Side-chain replacements in a minibinder against a COQ10 START domain protein

The site on the coenzyme Q-binding protein COQ10 START domain-containing protein posed a problem of mixed chemistry: aromatic and aliphatic side chains lay beside charged ones, across helices, strands and loops. A binder had to cover nonpolar surface without stranding those charges away from water.

Target sequence: MHRHVVTKVLPYTPDQLFELVGDVDAYPKFVPWITGMRTWNGRVDGAVSTVDAEAQVGFSFLREKFATRVRRDKDARSIDVSLLYGPFKRLNNGWRFMPEGDATRVEFVIEFAFKSALLDAMLAANVDRAAGKLIACFEARAQQLHGA

Starting design, a 94-residue helical minibinder: KLNIKEIIVAIKFLLIFLKILFPDDDDFDDDDDGKEFYKFIDEMEKFFKKAFKKAKKDGDSEELEEVDDYYEFYKEFKKEILGLFKEFKKKKKQ

Predicted starting complex, target first:
Amino acid sequence: MHRHVVTKVLPYTPDQLFELVGDVDAYPKFVPWITGMRTWNGRVDGAVSTVDAEAQVGFSFLREKFATRVRRDKDARSIDVSLLYGPFKRLNNGWRFMPEGDATRVEFVIEFAFKSALLDAMLAANVDRAAGKLIACFEARAQQLHGA
Amino acid sequence: KLNIKEIIVAIKFLLIFLKILFPDDDDFDDDDDGKEFYKFIDEMEKFFKKAFKKAKKDGDSEELEEVDDYYEFYKEFKKEILGLFKEFKKKKKQ
Repeated sequence: MHRHVVTKVLPYTPDQLFELVGDVDAYPKFVPWITGMRTWNGRVDGAVSTVDAEAQVGFSFLREKFATRVRRDKDARSIDVSLLYGPFKRLNNGWRFMPEGDATRVEFVIEFAFKSALLDAMLAANVDRAAGKLIACFEARAQQLHGA
Repeated sequence: KLNIKEIIVAIKFLLIFLKILFPDDDDFDDDDDGKEFYKFIDEMEKFFKKAFKKAKKDGDSEELEEVDDYYEFYKEFKKEILGLFKEFKKKKKQ
């Protein structure tokens, strides 16, 4: 089991970033490696909403997909994602959006496991950099939407 | 242990991950000396070696061809990114 934490302070409100990251259907518009998104089983129970999401990821002829359950808690301003199906033995991630002055501290936590130690080591060594690139996509999108 | 189908899916995700990490339109950081790329490439070569061995032993002809096609893609991508690092290092020395 590998656990990685990535943190960045962004000049947007916790609500703005929570809504942005939680809107998974919009990801193909601004995340270059996400080429499609399909959602189902949407439910709302008070401040908590859940949806199942299948992401298609790829470049050129490379295509793969995986599906997750996305739980969004508006009161906690948290998003928790768990694997439904895909190539991982285990995949979970979480987003937290905490006020920091006029800005927000974004915390991304990811946990994963593979049977192959080689595959695990390879992904673990590079996941922080990949998460940084994902967060940069969200930052660019927030600028488009809110003009910082 | 991964079966051949799981290995093929893992190859696809690793190649997608590689393209995320080293996009061909990226401005490389000042402290990017290619060391992380070379480490990734070394591990990819080991993984492909295992994948071909598994495909030849346990895979059908379509699965072997699939591994071969992904390896060709990987080789072309590797060449492209190595070229970009050479150009980046050339500019940094200026």

Every structure described here, and every gain, loss or lack of change in binding, was computed rather than measured. Each variant was compared with its parent sequence, the best design up to that point. All replacements were in the binder, and target residues are identified as such.

F22L/F47L was examined first. Predicted binding was diminished by it. Loop residue F22 had rested against target R129, whereas leucine made a backbone hydrogen bond to target K133. In helix 2, position 47 lost its marginal contact with target L118. The salt bridge from binder D26 to target K133 also disappeared, which may have contributed to the decline.

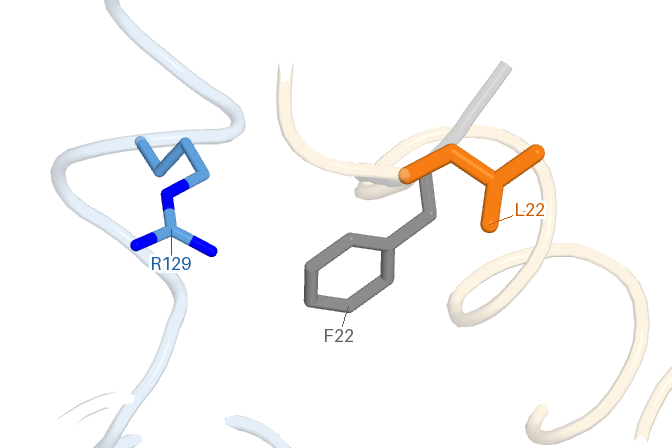
F22L beside target R129, with the old side chain in gray, the new one in orange and the target residue in blue. These views use one predicted model apiece and draw its polar contacts as dashes; the text follows the consensus of the predictions, so the two can differ.

E63N/I81L left the predicted hold on the target looser than that of the parent sequence. Neither of these helix 3 positions contacted the target consistently before or after replacement, so the contacts did not explain the result.

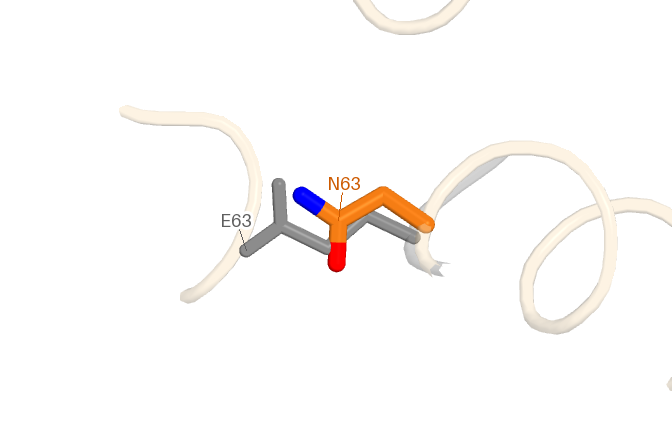
E63N, with no target residue near enough to be drawn.

In the calculations, F17I/L21D/F73M appeared to compromise binding severely. In helix 1, F17 had packed against target L123, N126 and A130, and L21 against target N126, R129 and A130. F73 in helix 3 had met target F61 and L62. The variant could not be placed reliably on the target. Partly burying an aspartate was one plausible cost, although both lost rings may also have mattered.

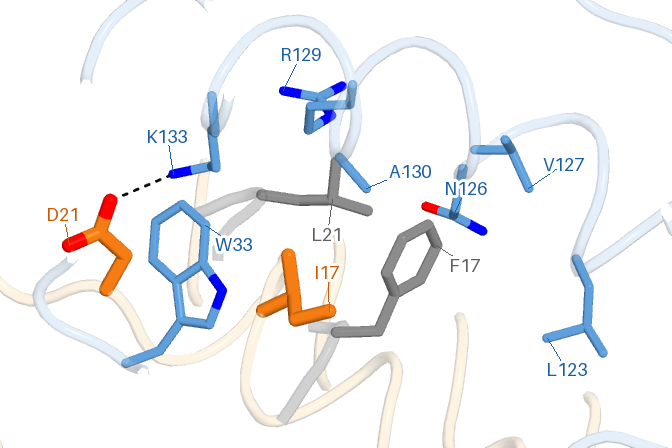
F17I and L21D, with target residues including L123, N126, R129 and A130.

F40A/F47Y was evaluated, and this binder was predicted to bind far more weakly than the parent sequence. F40 in helix 2 had covered target M122 and N126, while F47 had only grazed target L118. No dependable binding geometry emerged. Alanine probably could not fill the space left by the ring, but its effect was not separable from that of the tyrosine.

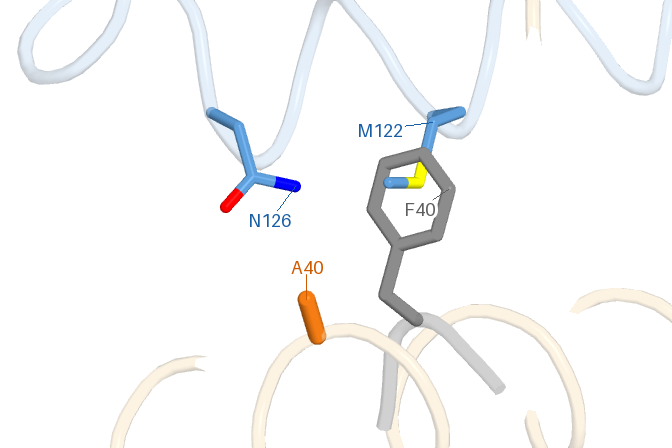
F40A beside target M122 and N126.

Next, F13A/I20M was examined in helix 1. Modelled binding was reduced by it. F13 had touched target V57, E64, F66 and P87, whereas alanine met target F88 and F114. Methionine at position 20 kept the contact with target W33 but traded target F59 and K133 for A130. A very small side chain and a flexible one may have fitted these largely nonpolar surfaces less well.

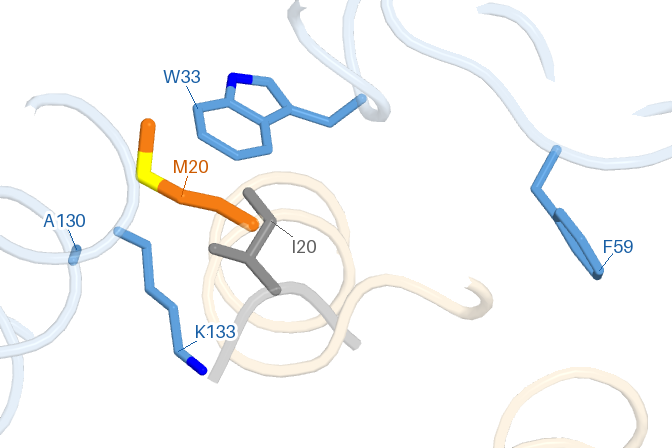
I20M among target W33, F59, A130 and K133.

A10I/I20K/P23Q left the computed hold on the target much looser. A10 had only brushed target L119, as loop residue P23 had target K133, while I20 had packed against target W33, F59 and K133. The new complex was too uncertain to assign contacts. Lysine at position 20 would have put a positive charge beside two rings and another lysine, a likely mismatch.

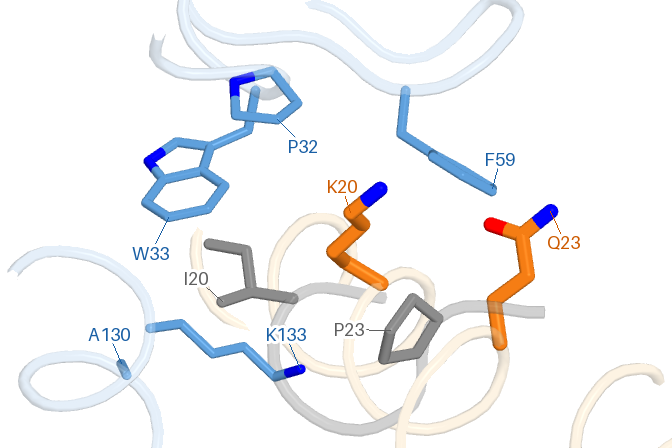
I20K and P23Q, with target P32, W33, F59, A130 and K133.

By prediction, K12M/F13V/F17S appeared to impair binding greatly. K12 in helix 1 had formed a salt bridge with target E64, which methionine could not supply. The rings facing target V57, E64, F66 and P87 (F13) and target L123, N126 and A130 (F17) were removed as well. No reliable placement was found, possibly because charge pairing and much nonpolar surface were given up together.

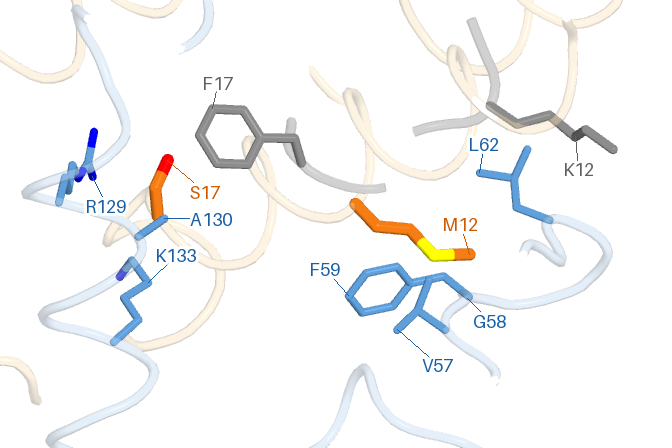
K12M and F17S laid onto the earlier design's pose, with target residues including V57, F59, L62 and A130.

D42G/L84K/F85L was evaluated, and this binder was predicted to bind more strongly than the parent sequence. Position 42 in helix 2 and positions 84 and 85 in helix 3 made no persistent target contact in either design, leaving the gain unexplained by contacts. An indirect effect of the more positive net charge or of altered helix packing was possible. All three replacements were carried forward.

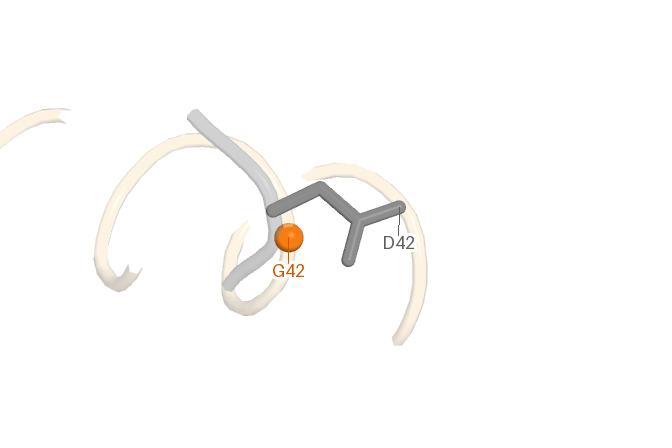
D42G, with no target residue close enough to show.

K19Y/L21A was then examined. Predicted binding was weakened by it. In helix 1, tyrosine packed against target F59 as K19 had. Alanine kept the backbone hydrogen bond to target R129 but lost the packing of L21 against target N126, R129 and A130. Binder I20 also lost target F59 and K133. These losses apparently outweighed new contacts elsewhere, such as that of binder F73 with target F59.

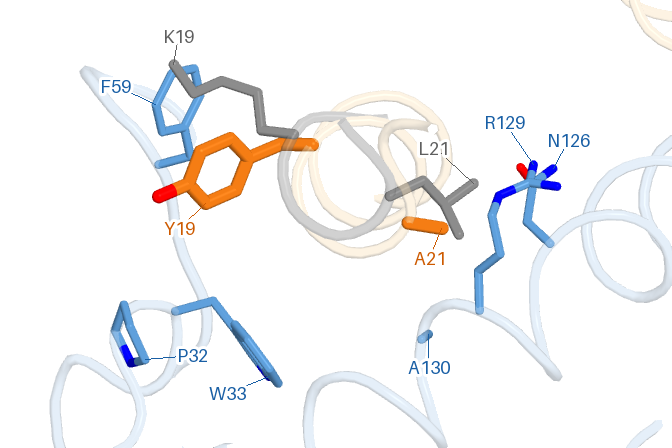
L21A and K19Y, with target residues including F59, N126, R129 and A130.

F13L/E43K left the predicted hold on the target tighter. Leucine retained the contacts that F13 made in the parent sequence, with target E64 and P87, and added target F114 and L119. Position 43 in helix 2 lay against target M122 with either charge. An aliphatic side chain may have suited the nonpolar patch at position 13 better than a flat ring, though the charge reversal could also have helped. This variant became the parent sequence.

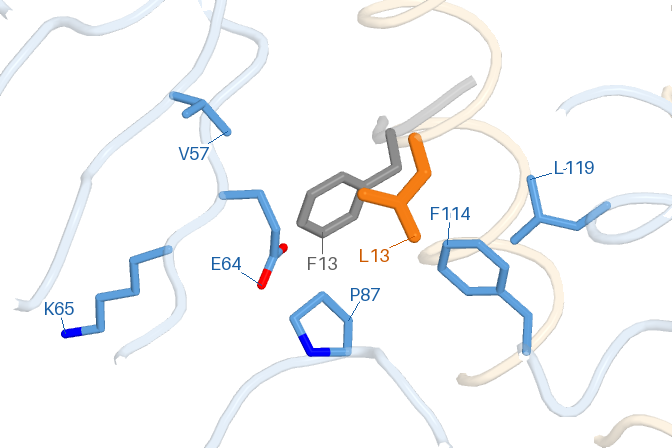
F13L, with target residues including E64, P87, F114 and L119.

In the models, I16Y/F40T/K43V appeared to compromise binding severely. I16 in helix 1 had packed against target G58, F59 and L62. Tyrosine kept the latter two, reached target V57 and E64, and hydrogen-bonded to the target backbone at R63 and E64. Threonine at position 40 kept target M122 but lost N126, and valine at 43 added target L118. Meanwhile, binder L13 lost target E64 and L119. The new hydrogen bonds seemingly did not compensate for the disturbed packing.

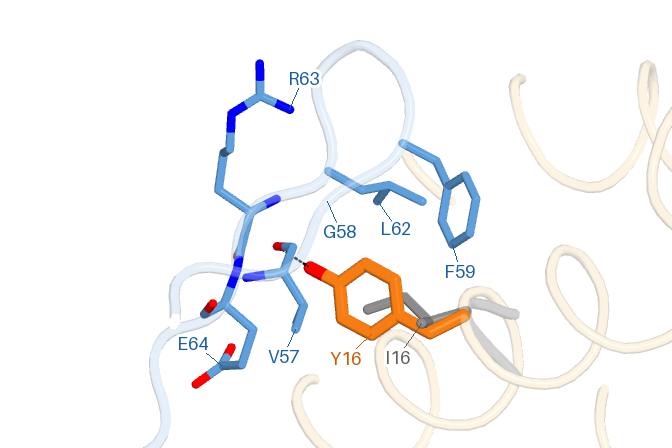
I16Y beside target V57, G58, F59, L62, R63 and E64.

K12Y/I16V/F73V was evaluated, and this binder was expected to bind far more weakly than the parent sequence. Tyrosine touched target E64 without the salt bridge of K12, and hydrogen-bonded to the target backbone at V57 instead of R63. Valine at position 16 scarcely reached target F59, where isoleucine had covered target G58, F59 and L62. V73 kept target F61 and L62 and added F59, so the losses in helix 1 seemed the likelier cause.

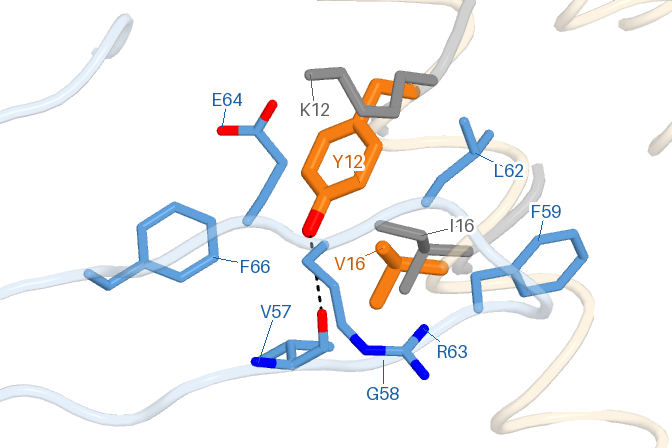
K12Y and I16V, with target residues including V57, F59, L62, R63 and E64.

When L2A/K12R/D69Q was examined, predicted binding was essentially unaffected. Arginine preserved both the salt bridge to target E64 and the hydrogen bond to the backbone of target R63, suggesting that either long cationic side chain could serve. Alanine lost the contacts of loop residue L2 with target K115 and S116, and position 69 in helix 3 stayed against target F61. The parent sequence was retained.

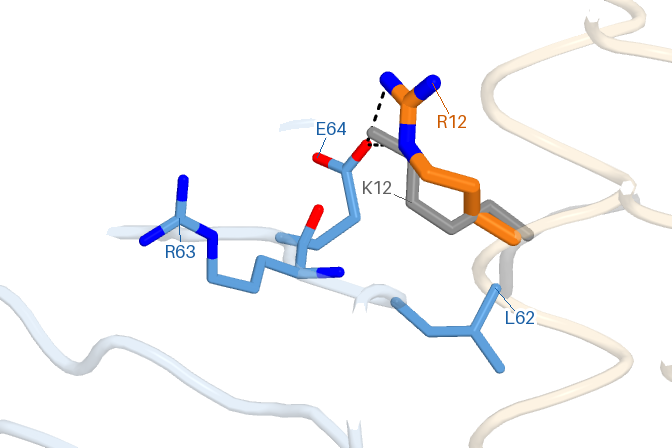
K12R beside target L62, R63 and E64.

L21F/E36F/F47I left the modelled hold on the target looser. Phenylalanine at position 21 added target L123 but lost the backbone hydrogen bond to target R129. In helix 2, F36 packed against target N126 and R129, where glutamate had hardly made contact, and I47 touched target M122 as well as L118. However, binder L2 lost target K115 and S116, and binder L13 lost target F114. The added bulk may have unsettled the fit elsewhere.

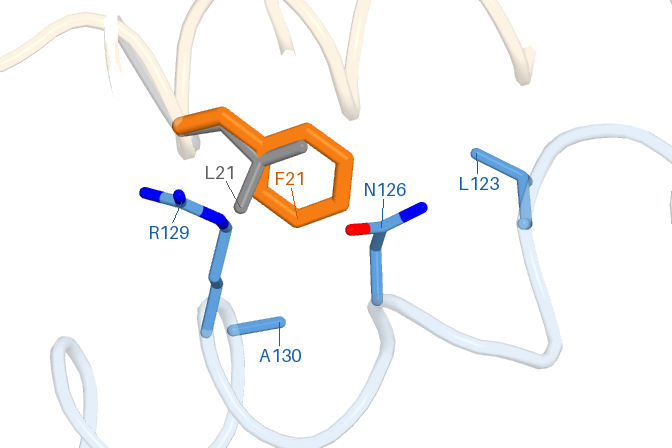
L21F beside target L123, N126, R129 and A130.

In the calculations, L13I/F17L/M44F appeared to boost binding. Isoleucine kept target P87 and L119 but gave up E64 and F114. Leucine at position 17 kept target L123 but gave up N126 and A130, and F44 in helix 2 only skimmed target M122, against which methionine had packed. These reduced contacts did not explain the gain, although compact aliphatic side chains may have let helix 1 settle with less strain. All three replacements entered the parent sequence.

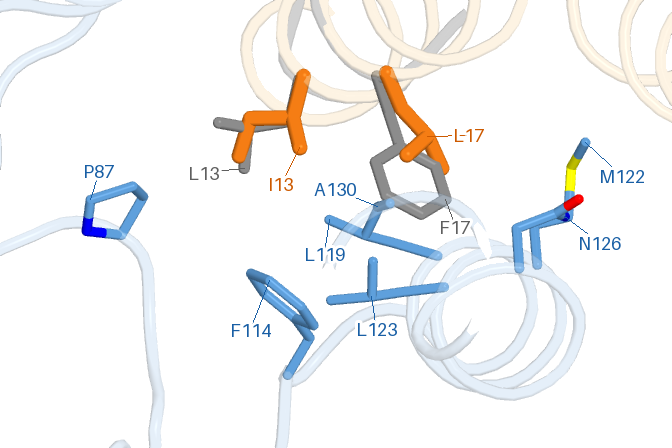
L13I and F17L, with target residues including P87, F114, L119 and L123.

I20D/F47A was evaluated, and this binder was predicted to bind much more weakly than the parent sequence. Aspartate formed a salt bridge with target K133 but lost the contacts of I20 with target W33, F59 and A130. Alanine hardly reached target L118, on which F47 had rested. The binder shifted on the target, and its I13 and L14 lost target L119 and M122, respectively. An ion pair was probably a poor substitute for the lost nonpolar packing.

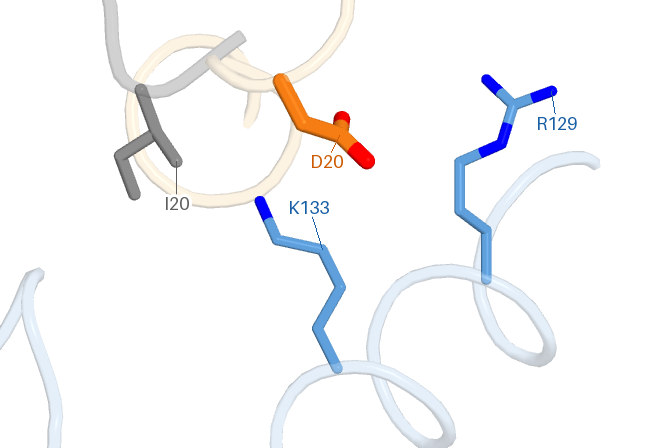
I20D beside target R129 and K133, with the old binder laid onto the new pose.

A10L/L17F/L21A was examined next. Computed binding was diminished by it. L10 packed against target L119, which alanine had only grazed, while binder I13 lost that contact. The restored F17 reached target N126, V127 and A130 in addition to L123. Alanine at position 21 again gave up packing against target N126, R129 and A130, and the larger neighboring ring apparently did not make up for it.

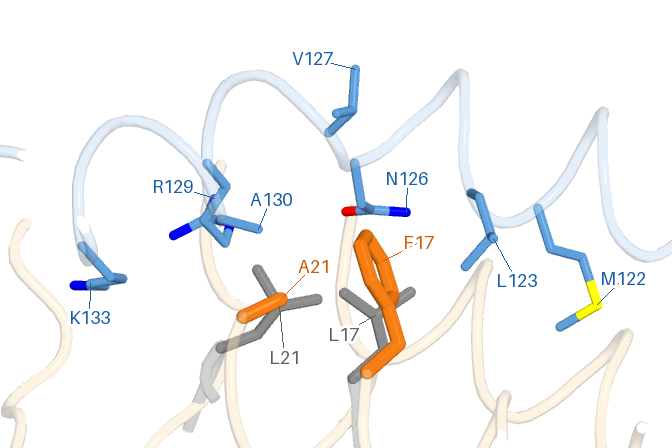
L17F and L21A, with target residues including L123, N126, V127, R129 and A130.

I13F/L17F/D25E left the predicted hold on the target looser. F13 met target F88, F114 and L123 instead of P87 and L119, and F17 added target N126 and A130. Loop position 25 had no lasting target contact in either form, but its neighbor D26 lost the salt bridge to target K133. The result was consistent with a preference for aliphatic side chains at positions 13 and 17, without isolating either.

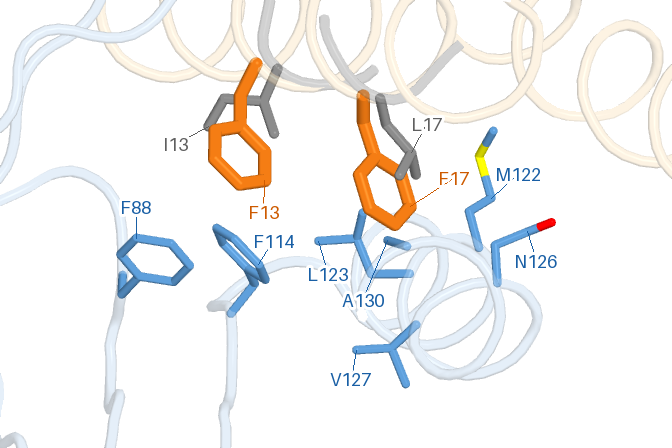
I13F and L17F, with target residues including F88, F114, L123, N126 and A130.

The best design overall was the variant produced by L13I/F17L/M44F. Relative to the starting design it carried F13I/F17L/D42G/E43K/M44F/L84K/F85L. It was predicted to bind far better than the start, and its interface was modelled with confidence.

Final sequence: KLNIKEIIVAIKILLILLKILFPDDDDFDDDDDGKEFYKFIGKFEKFFKKAFKKAKKDGDSEELEEVDDYYEFYKEFKKEILGKLKEFKKKKKQ

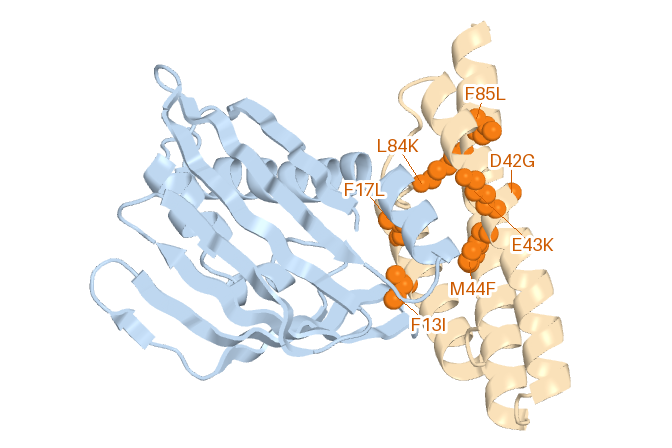
The whole final complex, with the target in pale blue, the binder in pale orange and the side chains that differ from the start as orange spheres.

The predictions favored an interface carried by an aliphatic face on helix 1. In it, I13 met target P87 and L119, L14 met target L119 and M122, and L17 met target L123. I16 covered target V57, G58, F59 and L62, I20 lay against target W33 and F59, and L21 against target N126, R129 and A130. Aromatic side chains on the other helices flanked this face: F40 at target M122 and N126, F47 at target L118, and Y70 and F73 at target F61 and L62. Lysine or arginine at position 12 paired with target E64, while binder E6, D26 and D33 paired with target K115, K133 and R129, respectively.

The predictions disfavored variants that put a charge at position 20 or 21, removed the positive charge at 12, shrank or enlarged I16 or L21, or removed the rings at 40, 47 or 73. At positions 13 and 17, they preferred the isoleucine and leucine of the final design to either very small residues or phenylalanine. Because replacements always came in groups, each positional preference remained an inference. Added contacts alone did not reliably improve predicted binding, which was best with medium-sized nonpolar side chains at the center and complementary charges around them.